# Fitting a minibinder to the inhibitor I9 domain of bacillopeptidase F

The inhibitor I9 domain of *Bacillus subtilis* bacillopeptidase F posed a mixed chemical problem. Its binding site set hydrophobic side chains among charged residues and exposed backbone, so a partner had to cover nonpolar surface while compensating polar groups for the water they lost.

Target sequence: TFLIKFKDLANPEKAAKAAVKKAKSKKLSAAKTEYQKRSAVVSSLKVTADESQQDVLKYLNTQKDKGNADQIHSYYVVNGIAVHASKEVMEKVVQFPEVEKVLPNEKRQL

Starting 92-residue minibinder: SRRQADRLLAILEALADGRPPPPFREEAYARDDILASAARQAQGIYLIWRASGGRLVADERERARMLVVFLSAMIEFRARNPSSAKFAEFRQ

Computed backbone of the complex, before any changes:
Amino acid sequence: TFLIKFKDLANPEKAAKAAVKKAKSKKLSAAKTEYQKRSAVVSSLKVTADESQQDVLKYLNTQKDKGNADQIHSYYVVNGIAVHASKEVMEKVVQFPEVEKVLPNEKRQL
Amino acid sequence: SRRQADRLLAILEALADGRPPPPFREEAYARDDILASAARQAQGIYLIWRASGGRLVADERERARMLVVFLSAMIEFRARNPSSAKFAEFRQ
């Protein structure tokens, strides 16, 4: 299997700062402010993953239809994809500009 | 550094296993771009853990586990390859 690590273009500090500003205008407790800060960071990471991954996912699904890829799993907390695919498929994947690294997965995926 | 990488991995592994993690400060990792990136992603999981009274549901634990997997792979890649490389050689 391979891991596709996408470039980290999320700006979680900006999302967190906006959430803190909003929470202060609502006079939320410190605890509720931290929860809203966390929620904004998670949403930012999800959006970044969706936008980063769409073209590569389309390519991988095409290759799945041809029998060259399977077990495609998209992640947003880490911006990445785990996939079982041929080396030739991955040599193409690494050419996408949004892909930072294509990594071997030496350990079983849980 | 290697010490910082091990500490961040230990935090994430504890969260993934449903165990109390060691203390976490995102800022401690700012000097290493791989660790800083992983720490930013981990911040949300850690805050949920604190806010929920030390409990994470299965989805949150899975997110922590995947961050362990990718962080470990990035560290190994950096150890074996020049920083400009995007694809490791698979010579086994």
């Amino acid at each position: 299997t391979f891991l596709i690590k996408f470039k980290d273009l999320a700006n979680p500090e900006k999302a967190a700062k906006a959430a803190v500003k909003k929470a202060k205008s609502k006079k939320l407790s410190a605890a509720k402010t931290e929860y809203q800060k966390r929620s904004a960071v998670v949403s930012s990471l999800k959006v970044t993953a969706d936008e980063s991954q769409q073209d590569v996912l389309k390519y991988l699904n095409t290759q799945k239809d041809k029998g060259n890829a399977d077990q495609i799993h998209s992640y947003y907390v880490v911006n990445g994809i785990a996939v079982h695919a041929s080396k030739e498929v991955m040599e193409k994947v690494v050419q996408f500009p949004e892909v930072e690294k294509v990594l071997p997965n030496e350990k079983r995926q849980l | 550094s290697r010490r910082q990488a091990d500490r961040l991995l230990a935090i994430l592994e504890a969260l993934a296993d449903g165990r109390p993690p060691p203390p976490f400060r995102e800022e401690a990792y700012a000097r290493d771009d791989i660790l800083a990136s992983a720490a930013r992603q981990a911040q949300g999981i850690y805050l949920i853990w604190r806010a929920s009274g030390g409990r994470l549901v299965a989805d949150e634990r899975e997110r922590a586990r995947m961050l362990v997997v990718f962080l470990s792979a990035m560290i190994e890649f950096r150890a074996r390859n020049p920083s400009s490389a995007k694809f490791a050689e698979f010579r086994q």

All structures and changes in binding were computed, not measured. Each mutant was compared with the parent sequence, meaning the best design up to that point, and mutations were discarded unless stated otherwise. Mutated positions always belong to the binder.

## Leucine in place of Gln41

Gln41, in helix 2, lay against target Val77. Incorporating leucine was predicted to reduce affinity sharply. The new side chain met target Val78 instead, suggesting that a branched hydrocarbon fitted this loop poorly.

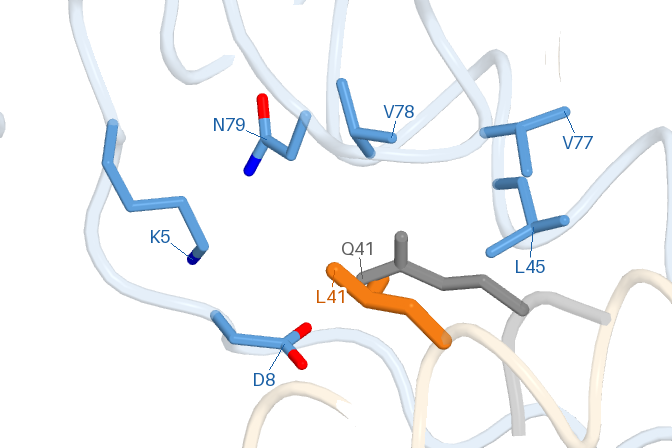
Leucine (orange) in place of Gln41 (gray), with target residues in blue, including Val77 and Val78. The close-ups each come from a single predicted structure, whose polar contacts are dashed; the discussion ignores those that don't recur across predictions.

## Valine in place of Ile48

Ile48, also in helix 2, rested on target Arg38. With valine there, affinity was expected to decrease. Valine still reached Arg38, and binder Phe90 gained contact with target Lys87, but the shorter side chain probably buried less surface.

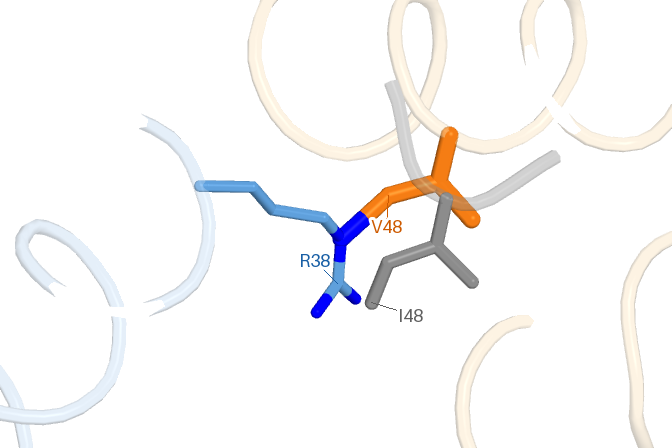
Valine in place of Ile48, beside target Arg38.

## Glutamate in place of Phe70

From helix 3, Phe70 covered target Leu3, Lys5, Val78 and Gly80. Glutamate was likely a major setback. No reliable binding pose emerged, plausibly because a carboxylate was costly to bury on this largely nonpolar patch.

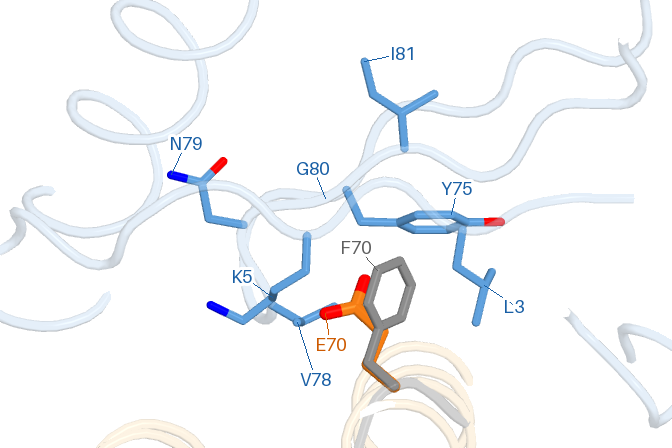
Glutamate in place of Phe70, laid onto the parent pose near target Leu3, Lys5 and Val78.

## Isoleucine in place of Lys86

Lys86, in the binder's terminal loop, hydrogen-bonded to the backbone of target Val94 and Val99, touched Val94 and Glu100, and paired its backbone with that of Val102. Isoleucine hurt predicted binding badly. The binder could not be placed confidently, perhaps because the lost amine had anchored the loop.

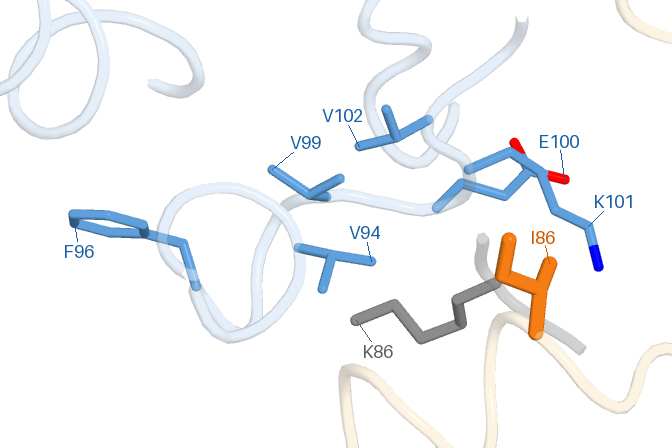
Isoleucine in place of Lys86, laid onto the parent pose near target Val94, Val99 and Val102.

## Isoleucine in place of Arg40

Arg40, in helix 2, formed a salt bridge with target Asp8 and touched Pro12. Introducing isoleucine was predicted to lower affinity. The binder adopted another pose, with Ile40 against target Tyr75, so arginine's polar contact may have helped orient it.

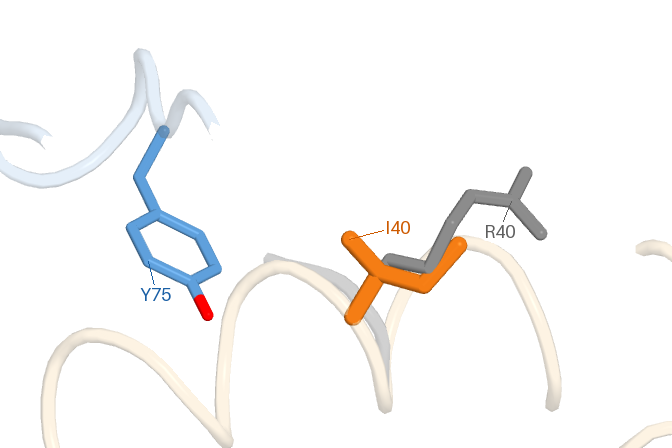
Isoleucine in place of Arg40 near target Tyr75, with the parent laid onto the new pose.

## Tyrosine in place of Arg63

Arg63, in helix 3, lay along target Tyr76 and Val77. With tyrosine substituted, affinity was expected to fall. The ring kept both contacts and added a hydrogen bond to Tyr76, so the contacts did not explain the loss.

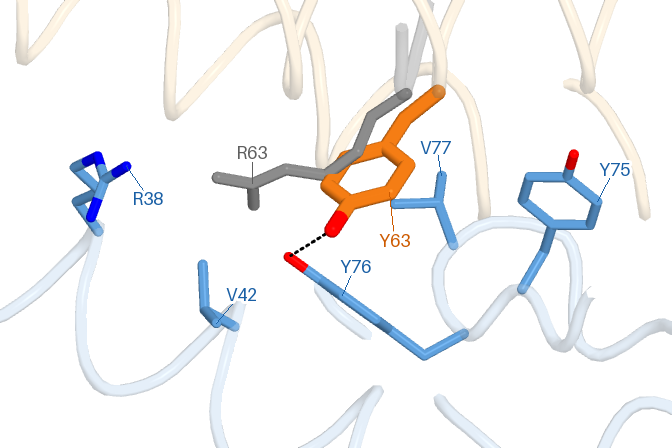
Tyrosine in place of Arg63, beside target Tyr76 and Val77.

## Serine in place of Glu60

Glu60, in helix 3, only grazed target Arg38. Serine was likely a step backward. It found no lasting partner and the pose changed, hinting that even a loose charge attraction had been useful.

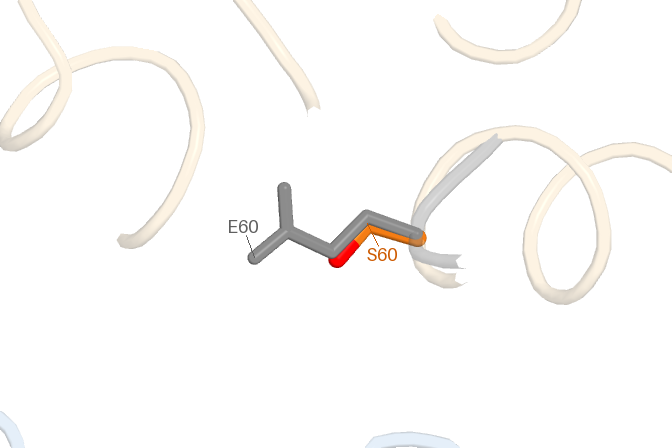
Serine in place of Glu60, with the parent laid onto the new pose and no target residue nearby.

## Valine in place of Lys86

Lys86 linked the terminal loop to the backbone of target Val94, Val99 and Val102. Valine did great harm to modelled binding. No dependable pose remained, probably because valine, like isoleucine, lacked both reach and a side-chain hydrogen-bond donor.

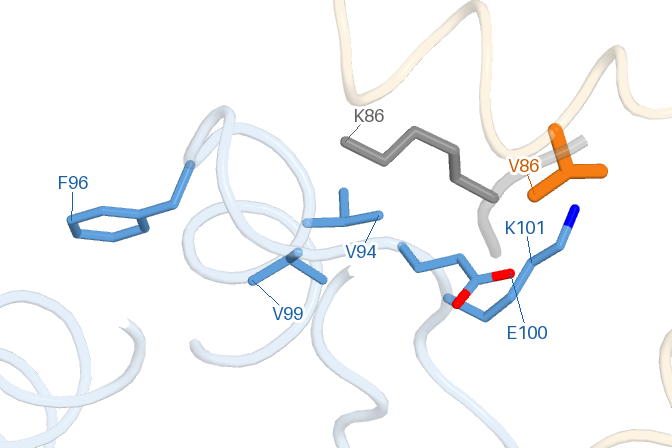
Valine in place of Lys86, laid onto the parent pose near target Val94 and Val99.

## Tyrosine in place of Val69

Val69, in helix 3, brushed target Leu3 and Asn105. Incorporating tyrosine was predicted to cut affinity steeply. The complex became uncertain, possibly because a rigid ring disturbed the seating of the helix.

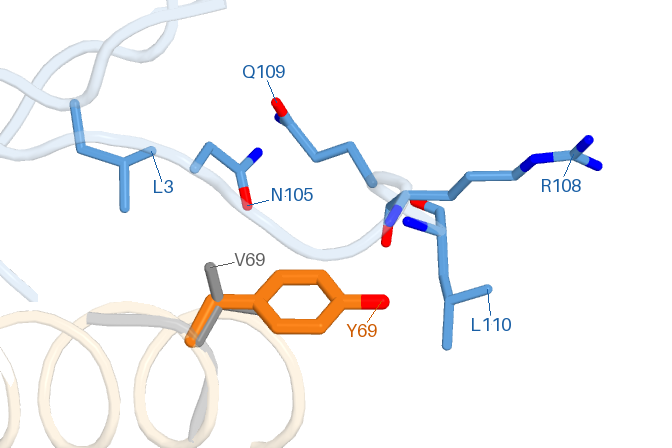
Tyrosine in place of Val69, laid onto the parent pose near target Leu3 and Asn105.

## Asparagine in place of Leu47

Leu47, in helix 2, had no persistent target contact in this parent. With asparagine there, affinity was expected to drop greatly. No convincing pose was found. Direct contacts offered no explanation, although asparagine may have destabilized the helix or its packing.

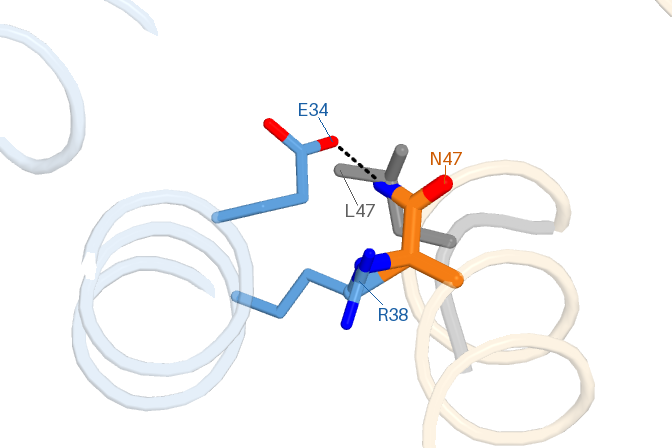
Asparagine in place of Leu47, near target Glu34 and Arg38.

## Phenylalanine in place of Gln41

Gln41 sat against target Val77. Phenylalanine was likely a severe setback. The mutant had no well-defined pose, suggesting, as leucine had, that hydrophobic bulk was unsuitable here.

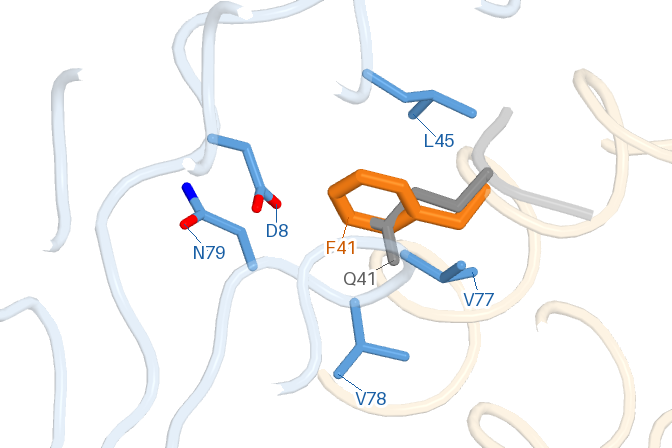
Phenylalanine in place of Gln41, near target Val77, Val78 and Asn79.

## Serine in place of Gln41

The same glutamine touched target Val77 without hydrogen-bonding to it. Serine helped predicted binding. It kept the contact and bonded to the Val77 backbone, probably because a small hydroxyl-bearing side chain fitted close to the loop. This mutant became the parent sequence.

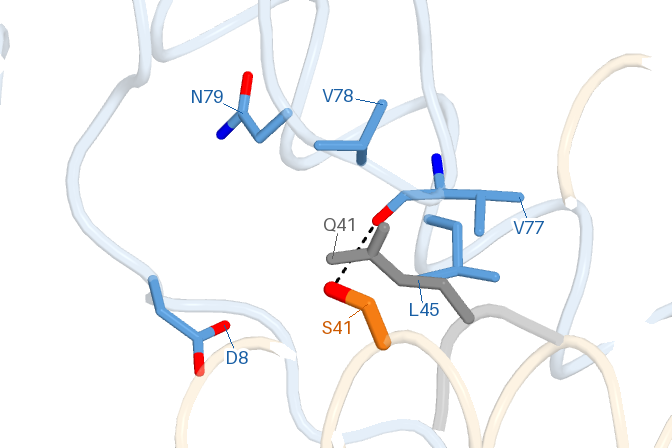
Serine in place of Gln41, near target Val77, Val78 and Asn79.

## Tryptophan in place of Val69

Val69 made only glancing contact with target Leu3 and Asn105. Introducing tryptophan was predicted to reduce affinity. Yet it touched target Leu3, Ala82, Asn105 and Arg108 and hydrogen-bonded to Asn105. These contacts did not explain the loss, nor could size alone, since the smaller tyrosine had incurred a larger penalty.

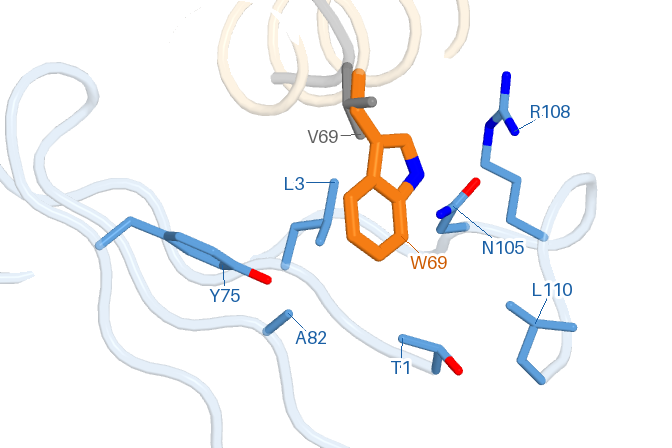
Tryptophan in place of Val69, among target Leu3, Ala82, Asn105 and Arg108.

## Tryptophan in place of Ala51

Ala51, in helix 2, nestled against Glu34 and Arg38 of a target helix. With tryptophan there, affinity was expected to plunge. No trustworthy pose resulted, presumably because the closely spaced helices left little room for an indole.

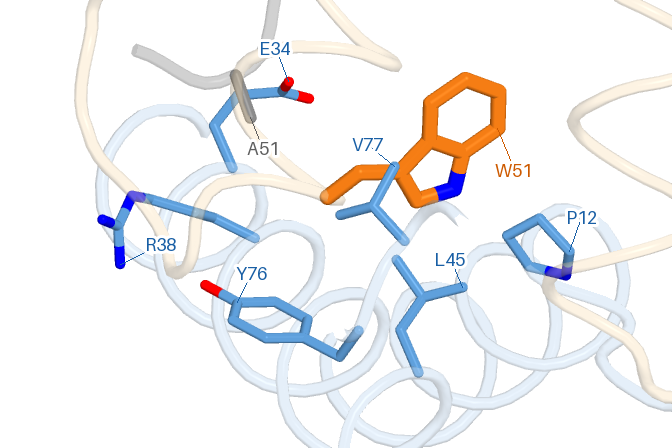
Tryptophan in place of Ala51, laid onto the parent pose near target Glu34 and Arg38.

## Isoleucine in place of Phe90

Phe90, in the terminal loop, had touched target Phe2 and Pro104 in the starting design but had no stable contact in the current parent. Isoleucine was likely an improvement. It made no lasting target contact either, leaving the gain unexplained. The mutation joined Ser41 in the parent sequence.

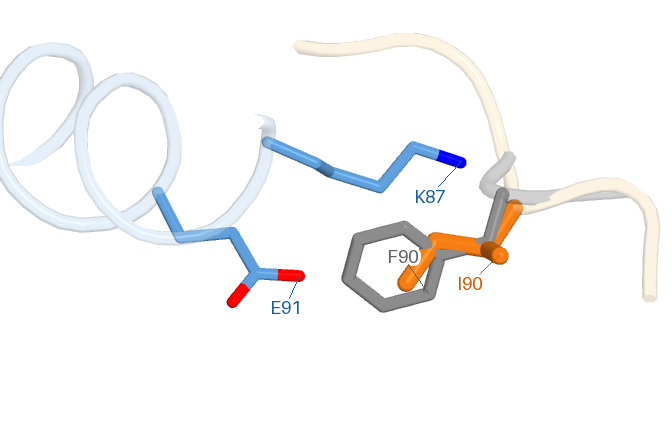
Isoleucine in place of Phe90, near target Lys87 and Glu91.

## Glutamine in place of Arg63

Arg63 now lay across target Tyr75, Tyr76 and Val77. Glutamine strengthened modelled binding. It retained those contacts and hydrogen-bonded to the backbone of Tyr76 and Val77, suggesting that an amide matched this stretch better than arginine or tyrosine did.

Elsewhere, binder Glu62 gained packing and a hydrogen bond with target Tyr75, and binder Arg40 reached target Asn11. Binder Ser41 and Met74 lost their packing against target Val77 and Lys5, respectively. Gln63 was carried forward.

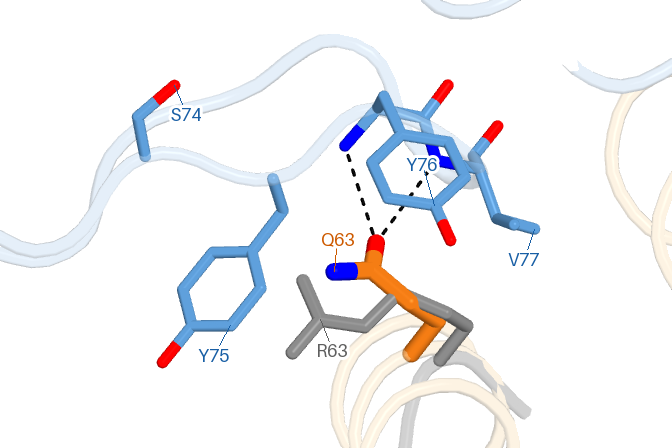
Glutamine in place of Arg63, beside target Tyr75, Tyr76 and Val77.

## Proline in place of Phe70

Phe70 spanned target Leu3, Ile4, Lys5, Val78 and Gly80. Incorporating proline was predicted to weaken affinity greatly. The pose shifted, putting Pro70 against target Leu3, Leu103, Pro104 and Asn105. Binder Asp33 gained a salt bridge to target Lys101 and binder Ser37 a backbone hydrogen bond to target Lys5, but binder Arg40 released target Ala10, Asn11 and Pro12. As with glutamate, losing the aromatic ring probably mattered, and proline may also have distorted helix 3.

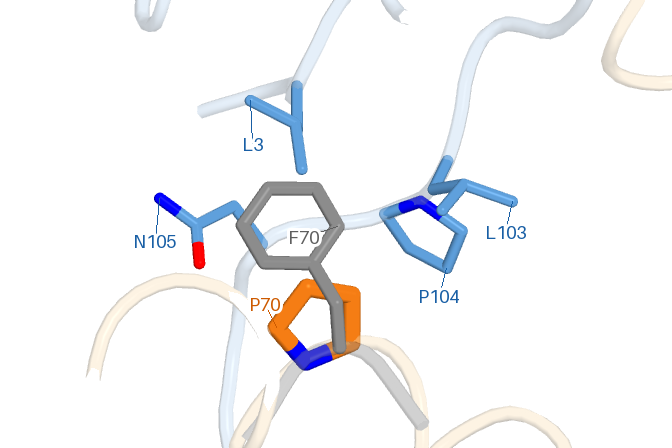
Proline in place of Phe70 near target Leu3, Leu103, Pro104 and Asn105, with the parent laid onto the new pose.

## Tyrosine in place of Arg40

In this parent, Arg40 ran along target Leu9, Asn11 and Pro12 and hydrogen-bonded to the Ala10 backbone. With tyrosine substituted, affinity was expected to decline. Of those partners only Asn11 remained, although binder Ser41 regained packing against target Val77. The ring apparently could not follow the loop as flexible arginine had.

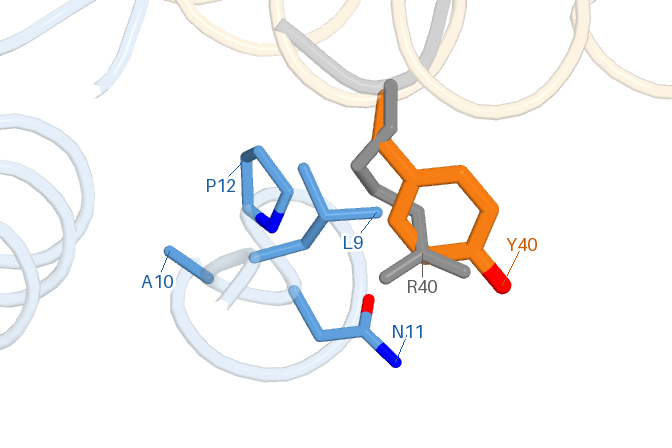
Tyrosine in place of Arg40, beside target Leu9, Ala10, Asn11 and Pro12.

## Tryptophan in place of Glu60

Glu60 by now formed a salt bridge with target Arg38. Tryptophan was likely a setback. It contacted target Val42, Leu45, Tyr76 and Val77, and binder Ser41 again rested on Val77. However, the salt bridge vanished, along with hydrogen bonds from binder Ser52 and Asp59 to target Arg38 and Tyr76, and binder Ile48 lost target Val42. The added nonpolar contact seemingly could not repay these losses.

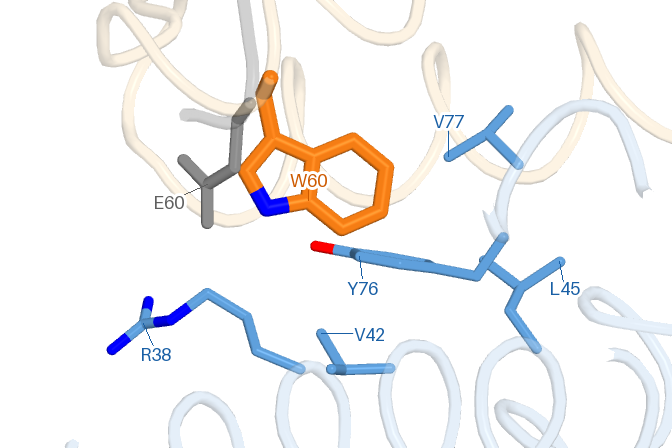
Tryptophan in place of Glu60, among target Arg38, Val42, Leu45, Tyr76 and Val77.

## Serine, glutamine and isoleucine in place of Gln41, Arg63 and Phe90

The best design combined these three mutations and was predicted to bind far better than the starting minibinder.

Its sequence: SRRQADRLLAILEALADGRPPPPFREEAYARDDILASAARSAQGIYLIWRASGGRLVADEREQARMLVVFLSAMIEFRARNPSSAKFAEIRQ

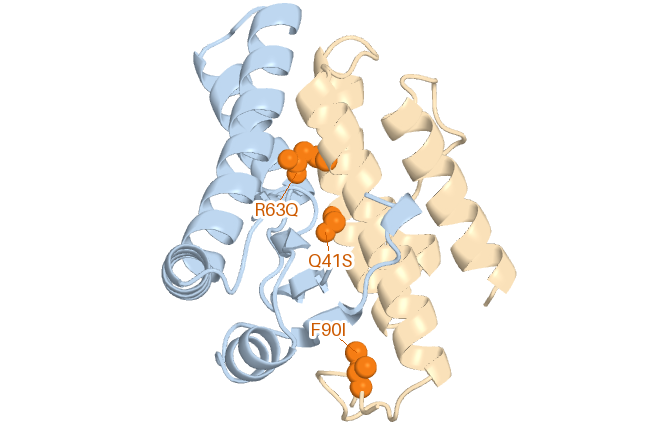
The whole final complex, with the target pale blue, the binder pale orange and the side chains that differ from the start as orange spheres.

## What this target wants from a binder

The predictions favored a hydrophobic center with well-placed polar groups around it. Binder Phe70 covered the patch around target Leu3 and Val78. Binder Met74 and Phe77 lay on target Lys101 and Leu103, and binder Phe87 on target Phe2, Met90 and Val94, although no mutant tested those three positions.

Exposed target backbone was best served by hydrogen-bonding side chains of suitable length: serine at binder position 41, glutamine at 63, arginine at 40 and lysine at 86. Near target Arg38, the models preferred binder Glu60 for charge, Leu47 and Ile48 for packing, and a small Ala51. They also preferred isoleucine at 90, for no evident interfacial reason.

The predictions disfavored hydrophobic bulk at 41 and 51, aromatic rings at 63 and 69, glutamate or proline at 70, and loss of the charged side chains at 40, 60 and 86. Extra contacts alone did not ensure better predicted binding.